# Mutations in a minibinder for a Mycobacteroides tetratricopeptide repeat protein

## The starting design

The target was a tetratricopeptide repeat protein from Mycobacteroides, possibly a single domain of it.

Target sequence: MSELDWAVQWEAATPDPEILANKPEPSELTASPGLEVENAAARAEYIEALQAYEALVDADLDNPQRRQSVRSVATNEDDARLLLVQLRRLHATNPLARNFALVTSPPRAWAPVQ

Starting binder: SEALQNSIEQEAVWFRAFPRIRKRLLPSYRELAETSGDPELLKLYEKFEKGEPASDGDYDRFFTLLLEAIEKQQ

The two are predicted to dock like this:
């Protein structure tokens, strides 16, 4: 009755869905004689497009608009404190997950709608 | 814990797929590998740090050992 809900909360980054939707697809390549130059050019274009895509994903991860607050509810205070320590160690230099904090909430209580 | 395991699984996707993100993740993984005392974990870390070619098995083994190291250190 007097127990609090305990959780770890942090900021997580995800790439923009529009950027992810534009991931380059590889060109279909053939083994046909006489098409080696065309296949090599298609492969080079794909590699260049993929590198540009990866750079856009990287740049978007530094975008503050892409960060979301996430929460992992723990069983109790001791478990939340252990998880906080573990996540801070795992993600100490991780740009995708930062600002880990211990949080609490009053226990869930159902209330009638006015 | 499942929350830690899920976090590592998400990181493994980014680590395998994006070399620039991998480079940002490696310093915290070095700290974990060094404090674990596990020479296989440290050897795999050094492989990734040097940019040597790695198999799917290398990635799988690395993150398995990394989870074990974090869980042992309570």
């Amino acid at each position: 009755m007097s127990e609090l809900d305990w959780a770890v909360q942090w900021e997580a980054a995800t790439p923009d869905p529009e950027i992810l939707a534009n991931k380059p697809e590889p060109s279909e390549l053939t083994a046909s004689p006489g098409l080696e130059v065309e296949n090599a050019a298609a492969r080079a274009e794909y590699i260049e497009a993929l590198q540009a895509y990866e750079a856009l994903v990287d740049a978007d991860l530094d975008n503050p608009q892409r960060r979301q607050s996430v929460r992992s509810v723990a069983t109790n205070e001791d478990d939340a404190r252990l998880l906080l320590v573990q996540l801070r160690r795992l993600h100490a230099t991780n740009p995708l997950a930062r600002n880990f904090a211990l949080v609490t909430s009053p226990p869930r209580a159902w209330a009638p709608v006015q | 814990s499942e929350a830690l395991q899920n976090s590592i699984e998400q990181e493994a996707v980014w680590f395998r797929a994006f070399p620039r993100i991998r480079k940002r993740l490696l310093p915290s993984y070095r700290e974990l590998a060094e404090t674990s005392g596990d020479p296989e974990l440290l050897k795999l870390y050094e492989k990734f740090e040097k940019g040597e070619p790695a198999s799917d098995g290398d990635y799988d083994r690395f993150f398995t050992l990394l989870l074990e190291a974090i869980e042992k250190q309570q």

The 74-residue binder met the target through helices 1, 2 and 4. Its I8, Y29, L32 and I70 surrounded target L90, while its R20 and R24 formed salt bridges with target D58 and D62. All structures and outcomes here are computed predictions and may not reflect real binding. Each variant was compared with the baseline, the best design up to that point.

## Around target L83, L90 and H91

S7T/L32Q changed a serine hydrogen-bonded to target H91 and a leucine packed against target R89 and L90. The prediction flagged a large affinity loss. No reliable pose emerged; polar glutamine may suit L90 poorly, though neither mutation was tested alone.

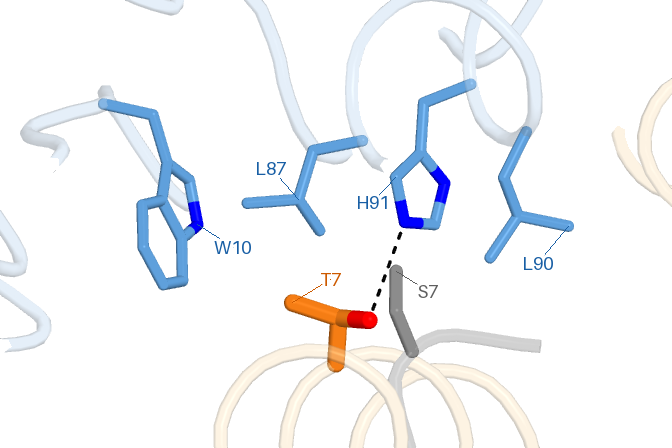
S7T near target L87, L90 and H91, with the old side chain gray, the new one orange and target residues blue. Dashes in these pictures mark polar contacts in a single prediction; some don't hold up in repeat predictions, and the text doesn't count them.

S7F/R24E replaced the same serine and an arginine that paired with target D62 and contacted T93 and P95. Predicted affinity turned out much lower. The placement was uncertain, but phenylalanine could crowd H91 and glutamate could repel the target's aspartates.

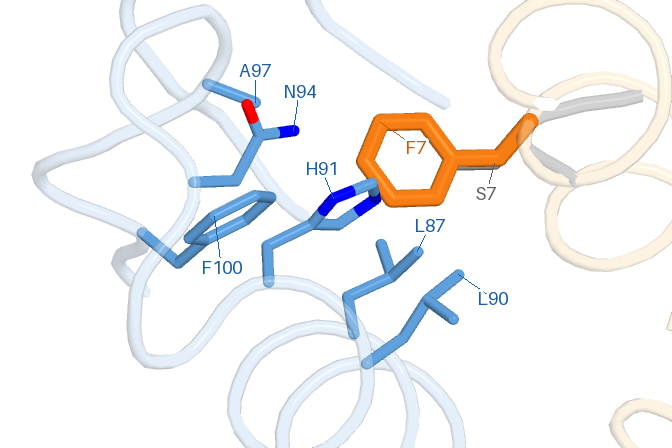
S7F laid onto the earlier pose, near target L87, H91 and N94.

A3S/Y29F altered residues resting on target L83 and L90, respectively. The variant was predicted to engage the target more strongly than the baseline did, and replaced it. Binder S3 kept the L83 contact and added a hydrogen bond to target S72, while F29 only grazed L90. The new bond may explain the gain, although the mutations were not separated.

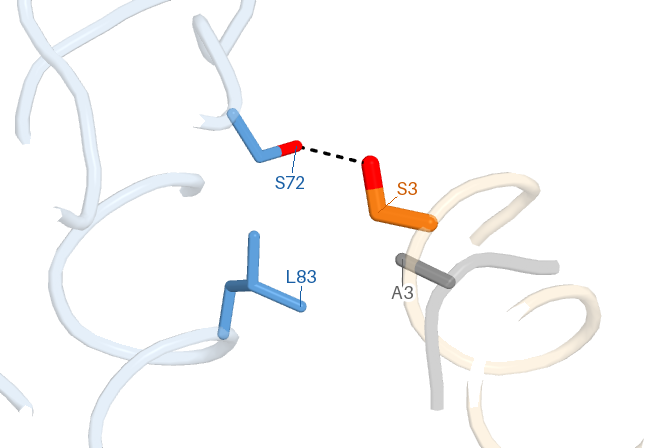
A3S with target S72 and L83.

L32R/I70Y exchanged two side chains that packed on target L90 and also touched R89 and Q86, respectively. Put simply, the binder was expected to stick far less tightly. It had no dependable pose, perhaps because arginine repelled target R89 or tyrosine was too bulky.

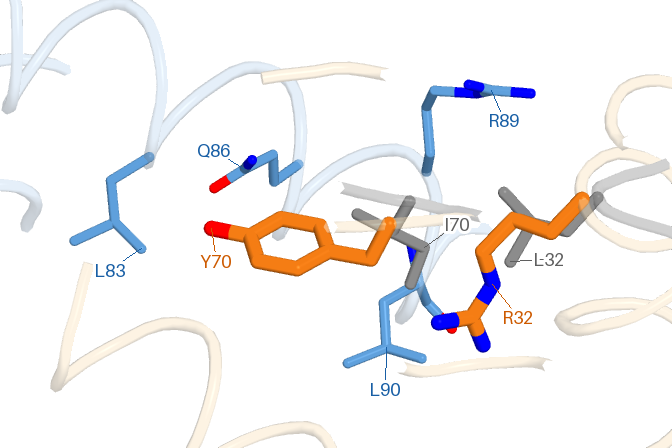
L32R/I70Y laid onto the earlier pose, near target Q86, R89 and L90.

## Helix 1 and the following loop

L4K/F18Y changed a leucine against target Q86 and a loop phenylalanine against target L20. Introducing them brought a steep decline in predicted binding. No clear binding mode remained, and added polarity at either packing site could have been responsible.

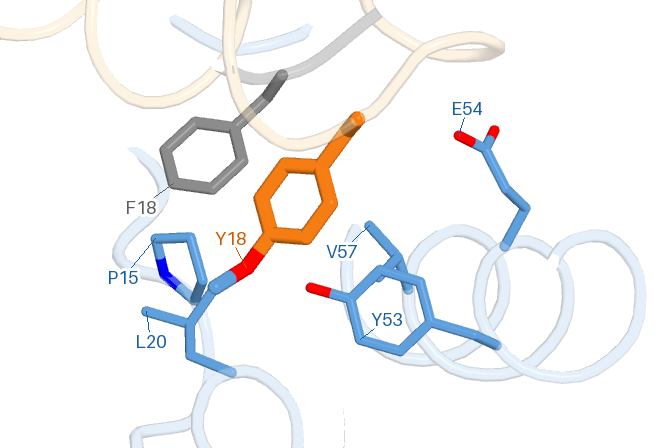
F18Y near target P15, L20 and Y53.

S7V/F18L replaced the binder's hydrogen-bond partner for target H91 and its ring against target L20. This variant was modelled as a much weaker binder. Without a trustworthy pose, reduced packing by the smaller leucine was only one possible cause.

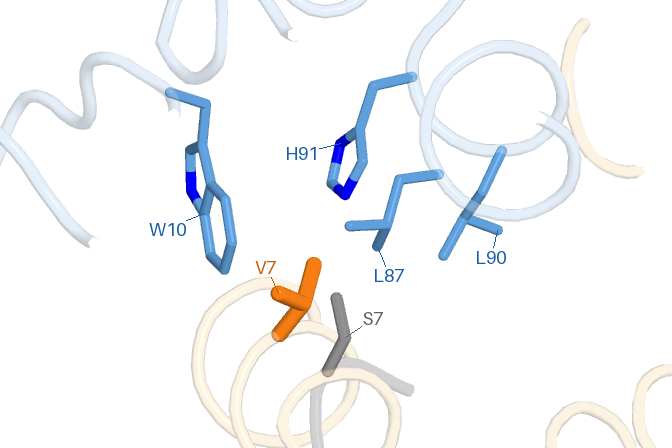
S7V near target W10, L87 and H91.

F18W/F29I changed that ring again, along with the phenylalanine grazing target L90. The prediction flagged an affinity loss. Binder W18 lay against target V57, D58, L61 and L96 and hydrogen-bonded to D58, while I29 remained peripheral. Binder E11 lost its bond to target N94 and I21 left L61, suggesting that the new contacts came at the expense of existing ones.

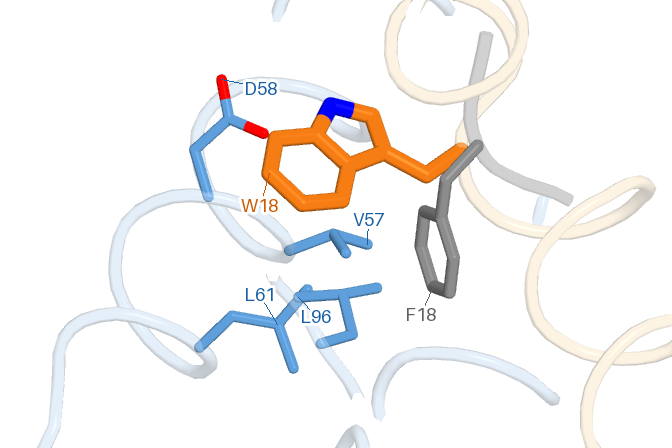
F18W with target V57, D58, L61 and L96, the old binder laid onto the new pose.

L4F/P27M altered residues packed against target Q86 and T93, respectively. Computed affinity turned out far lower. The complex was poorly defined; the ring may have fitted badly, or removing proline may have reshaped helix 2.

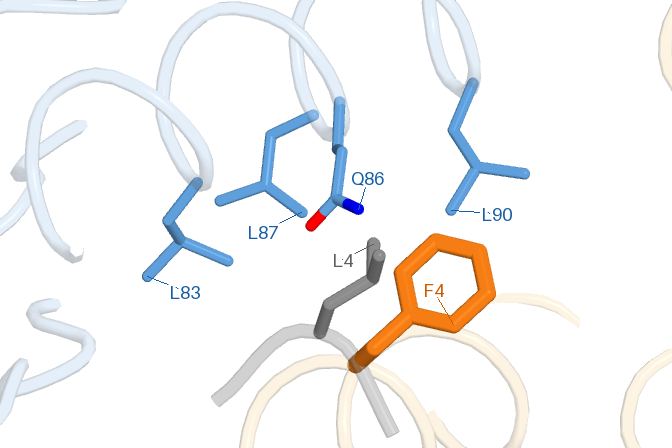
L4F near target L83, Q86 and L87.

## Target D58 and the L90 patch

L4R/R20V replaced the leucine at target Q86 and an arginine that lay on target V57 and paired with D58. The variant was predicted to engage far less strongly than the baseline. It gave no credible pose. Valine cannot hydrogen-bond to D58 through its side chain, and position 4 had now fared badly in every pairing.

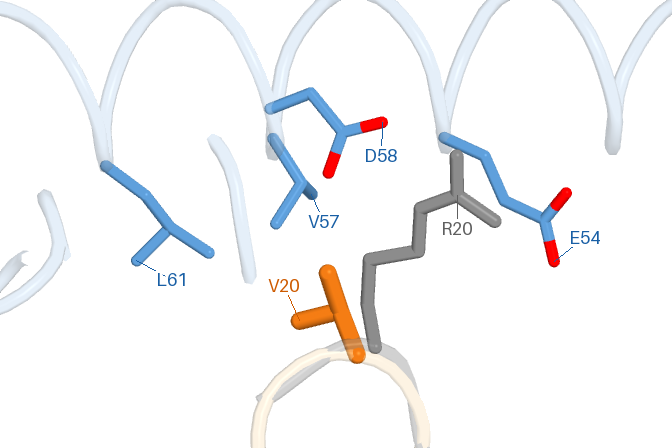
R20V laid onto the earlier pose, near target E54, V57 and D58.

I8K/I70L changed two isoleucines on target L90, the latter also touching Q86. In short, the binder was expected to hold much less tightly. Its position was unresolved, and placing a charge against L90 seemed the likelier problem.

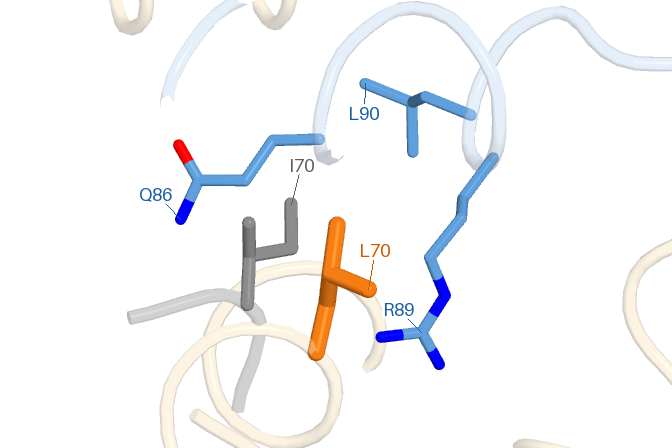
I70L near target Q86, R89 and L90.

I8Y/L25S altered residues packed on target L90 and N94, respectively. Their introduction caused a large drop in modelled binding. Binder Y8 still met L90, but S25 scarcely reached N94, and binder S7 and E11 lost hydrogen bonds to target H91. Tyrosine may have disturbed helix 1 while serine left a gap.

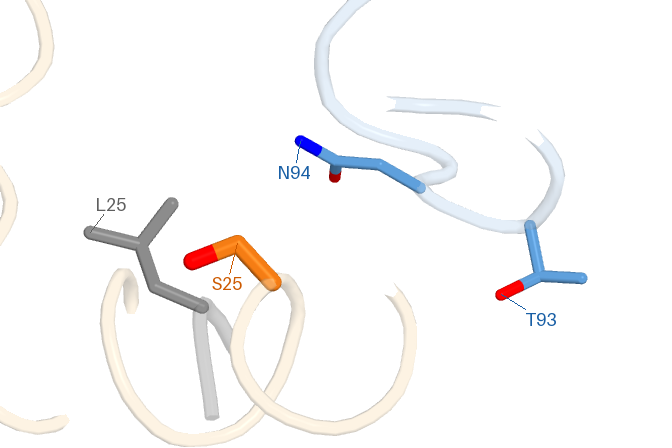
L25S with target T93 and N94.

E2R/R20Y changed a glutamate with no persistent target contact and the arginine at target V57 and D58. The variant was a stronger predicted binder and became the baseline. Binder Y20 packed along target E54, V57 and D58 and hydrogen-bonded to D58. Binder L25 gained target L96, although E11 lost its bond to H91. Tyrosine plausibly combined broader packing with a polar contact, but R2, still without a steady partner, might have helped through its charge.

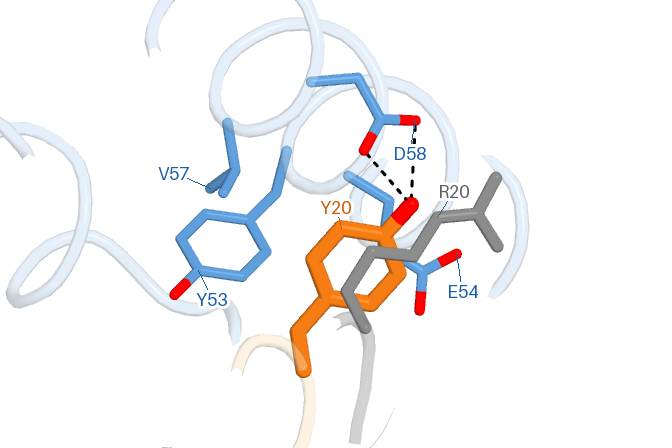
R20Y with target Y53, E54, V57 and D58.

## Interface edges and the target N94–L96 loop

K23R/L67F replaced a lysine lacking steady target contacts and a leucine that brushed target L90. The prediction flagged a loss of affinity. Binder R23 formed a salt bridge with target E54, while F67 had no lasting partner. Binder L25 left target L96, and S28 and T35 lost bonds to target N94 and R89, which may have outweighed the new bridge.

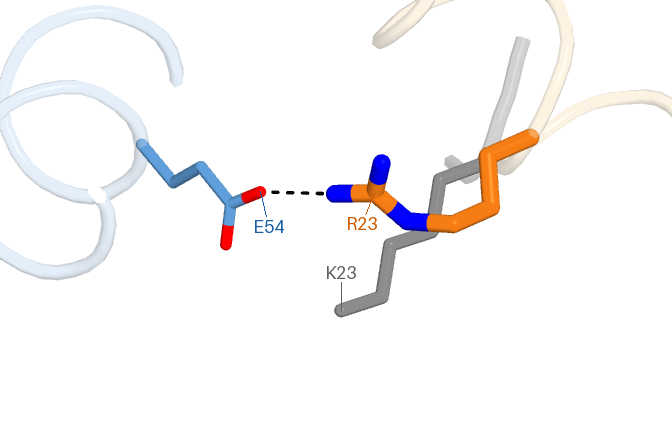
K23R with target E54.

R16A/L25Y changed an arginine with no consistent target contact and the leucine on target L96. Predicted affinity turned out much lower. No convincing pose was found, so contacts could not explain the result.

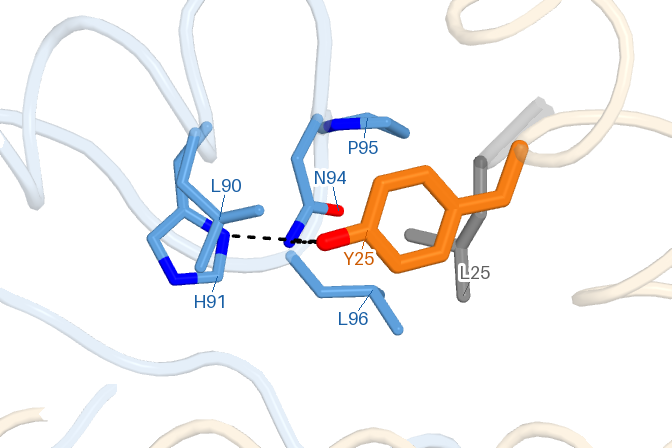
L25Y near target H91, N94 and L96.

R16A/L67F combined the same arginine mutation with replacement of the leucine at the edge of target L90. The variant was expected to engage far less strongly than the baseline. Again no pose was reliable. L67F had cost less alongside K23R, casting suspicion on R16A, perhaps through its effect on binder charge or structure.

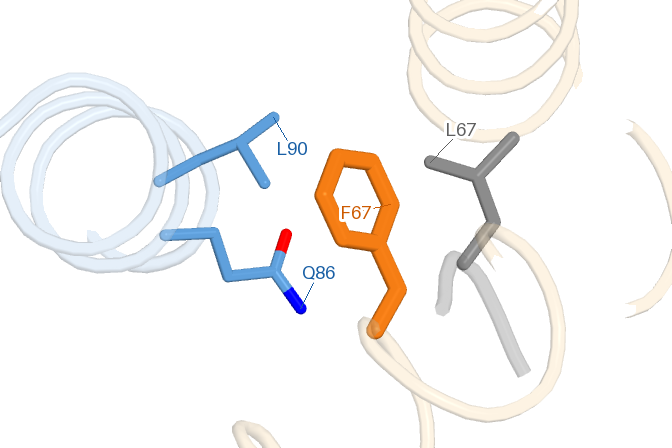
L67F near target Q86 and L90.

S7V/L25Y changed the serine that touched target W10 and bonded to H91, and the leucine on target L96. The binder was predicted to stick about as well as before, and the baseline was retained. The pose shifted: binder V7 packed on target W10 and L87, and Y25 on H91, N94 and L96. This packing may have offset lost contacts, including binder S3 with target S72. Both mutations were therefore tolerable in some settings, further implicating R16A in the earlier losses.

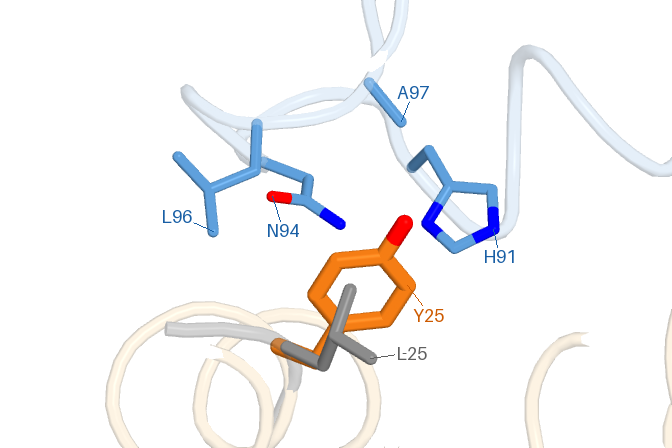
L25Y with target H91, N94 and L96, the old binder laid onto the new pose.

## What the target favored

The best design carried E2R/A3S/R20Y/Y29F. It was predicted to bind far better than the starting design, with a confidently modelled interface.

Final binder: SRSLQNSIEQEAVWFRAFPYIRKRLLPSFRELAETSGDPELLKLYEKFEKGEPASDGDYDRFFTLLLEAIEKQQ

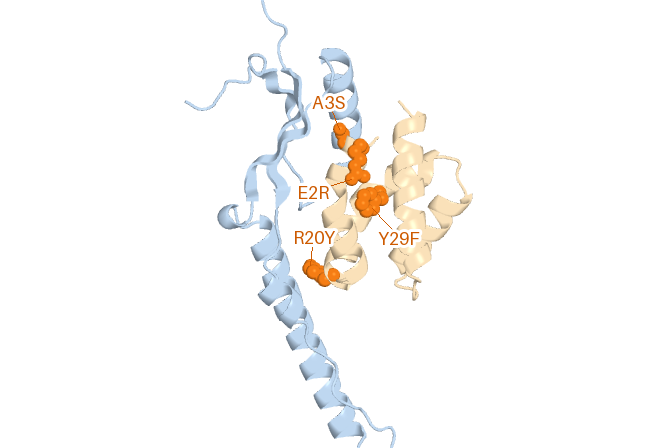
The final complex, with the target pale blue, the binder pale orange and side chains differing from the start as orange spheres.

The predictions favored nonpolar binder residues around target L90 (I8, F29, L32 and L66), with L4 and I70 against target Q86. Binder W14, F18, I21 and L25 covered the surface formed by target P15, L20 and L96.

Polar contacts bordered this packing. Small hydroxyl-bearing residues suited binder positions 3, 7 and 28, reaching target S72, H91 and the T93–N94 loop, although position 7 could also accept valine alongside Y25. Target D58 was best served by binder Y20 and positively charged R24, and target R89 by binder E31, T35 and Q73.

Because mutations came in pairs, individual blame remained tentative. The predictions argued against charged or bulkier residues at binder positions 4, 8 and 32, a bulky ring at 70, short side chains at 20 and 25, an acid at 24, and replacement of R16 or F18. New contacts at the periphery were not favored when established ones were lost with them.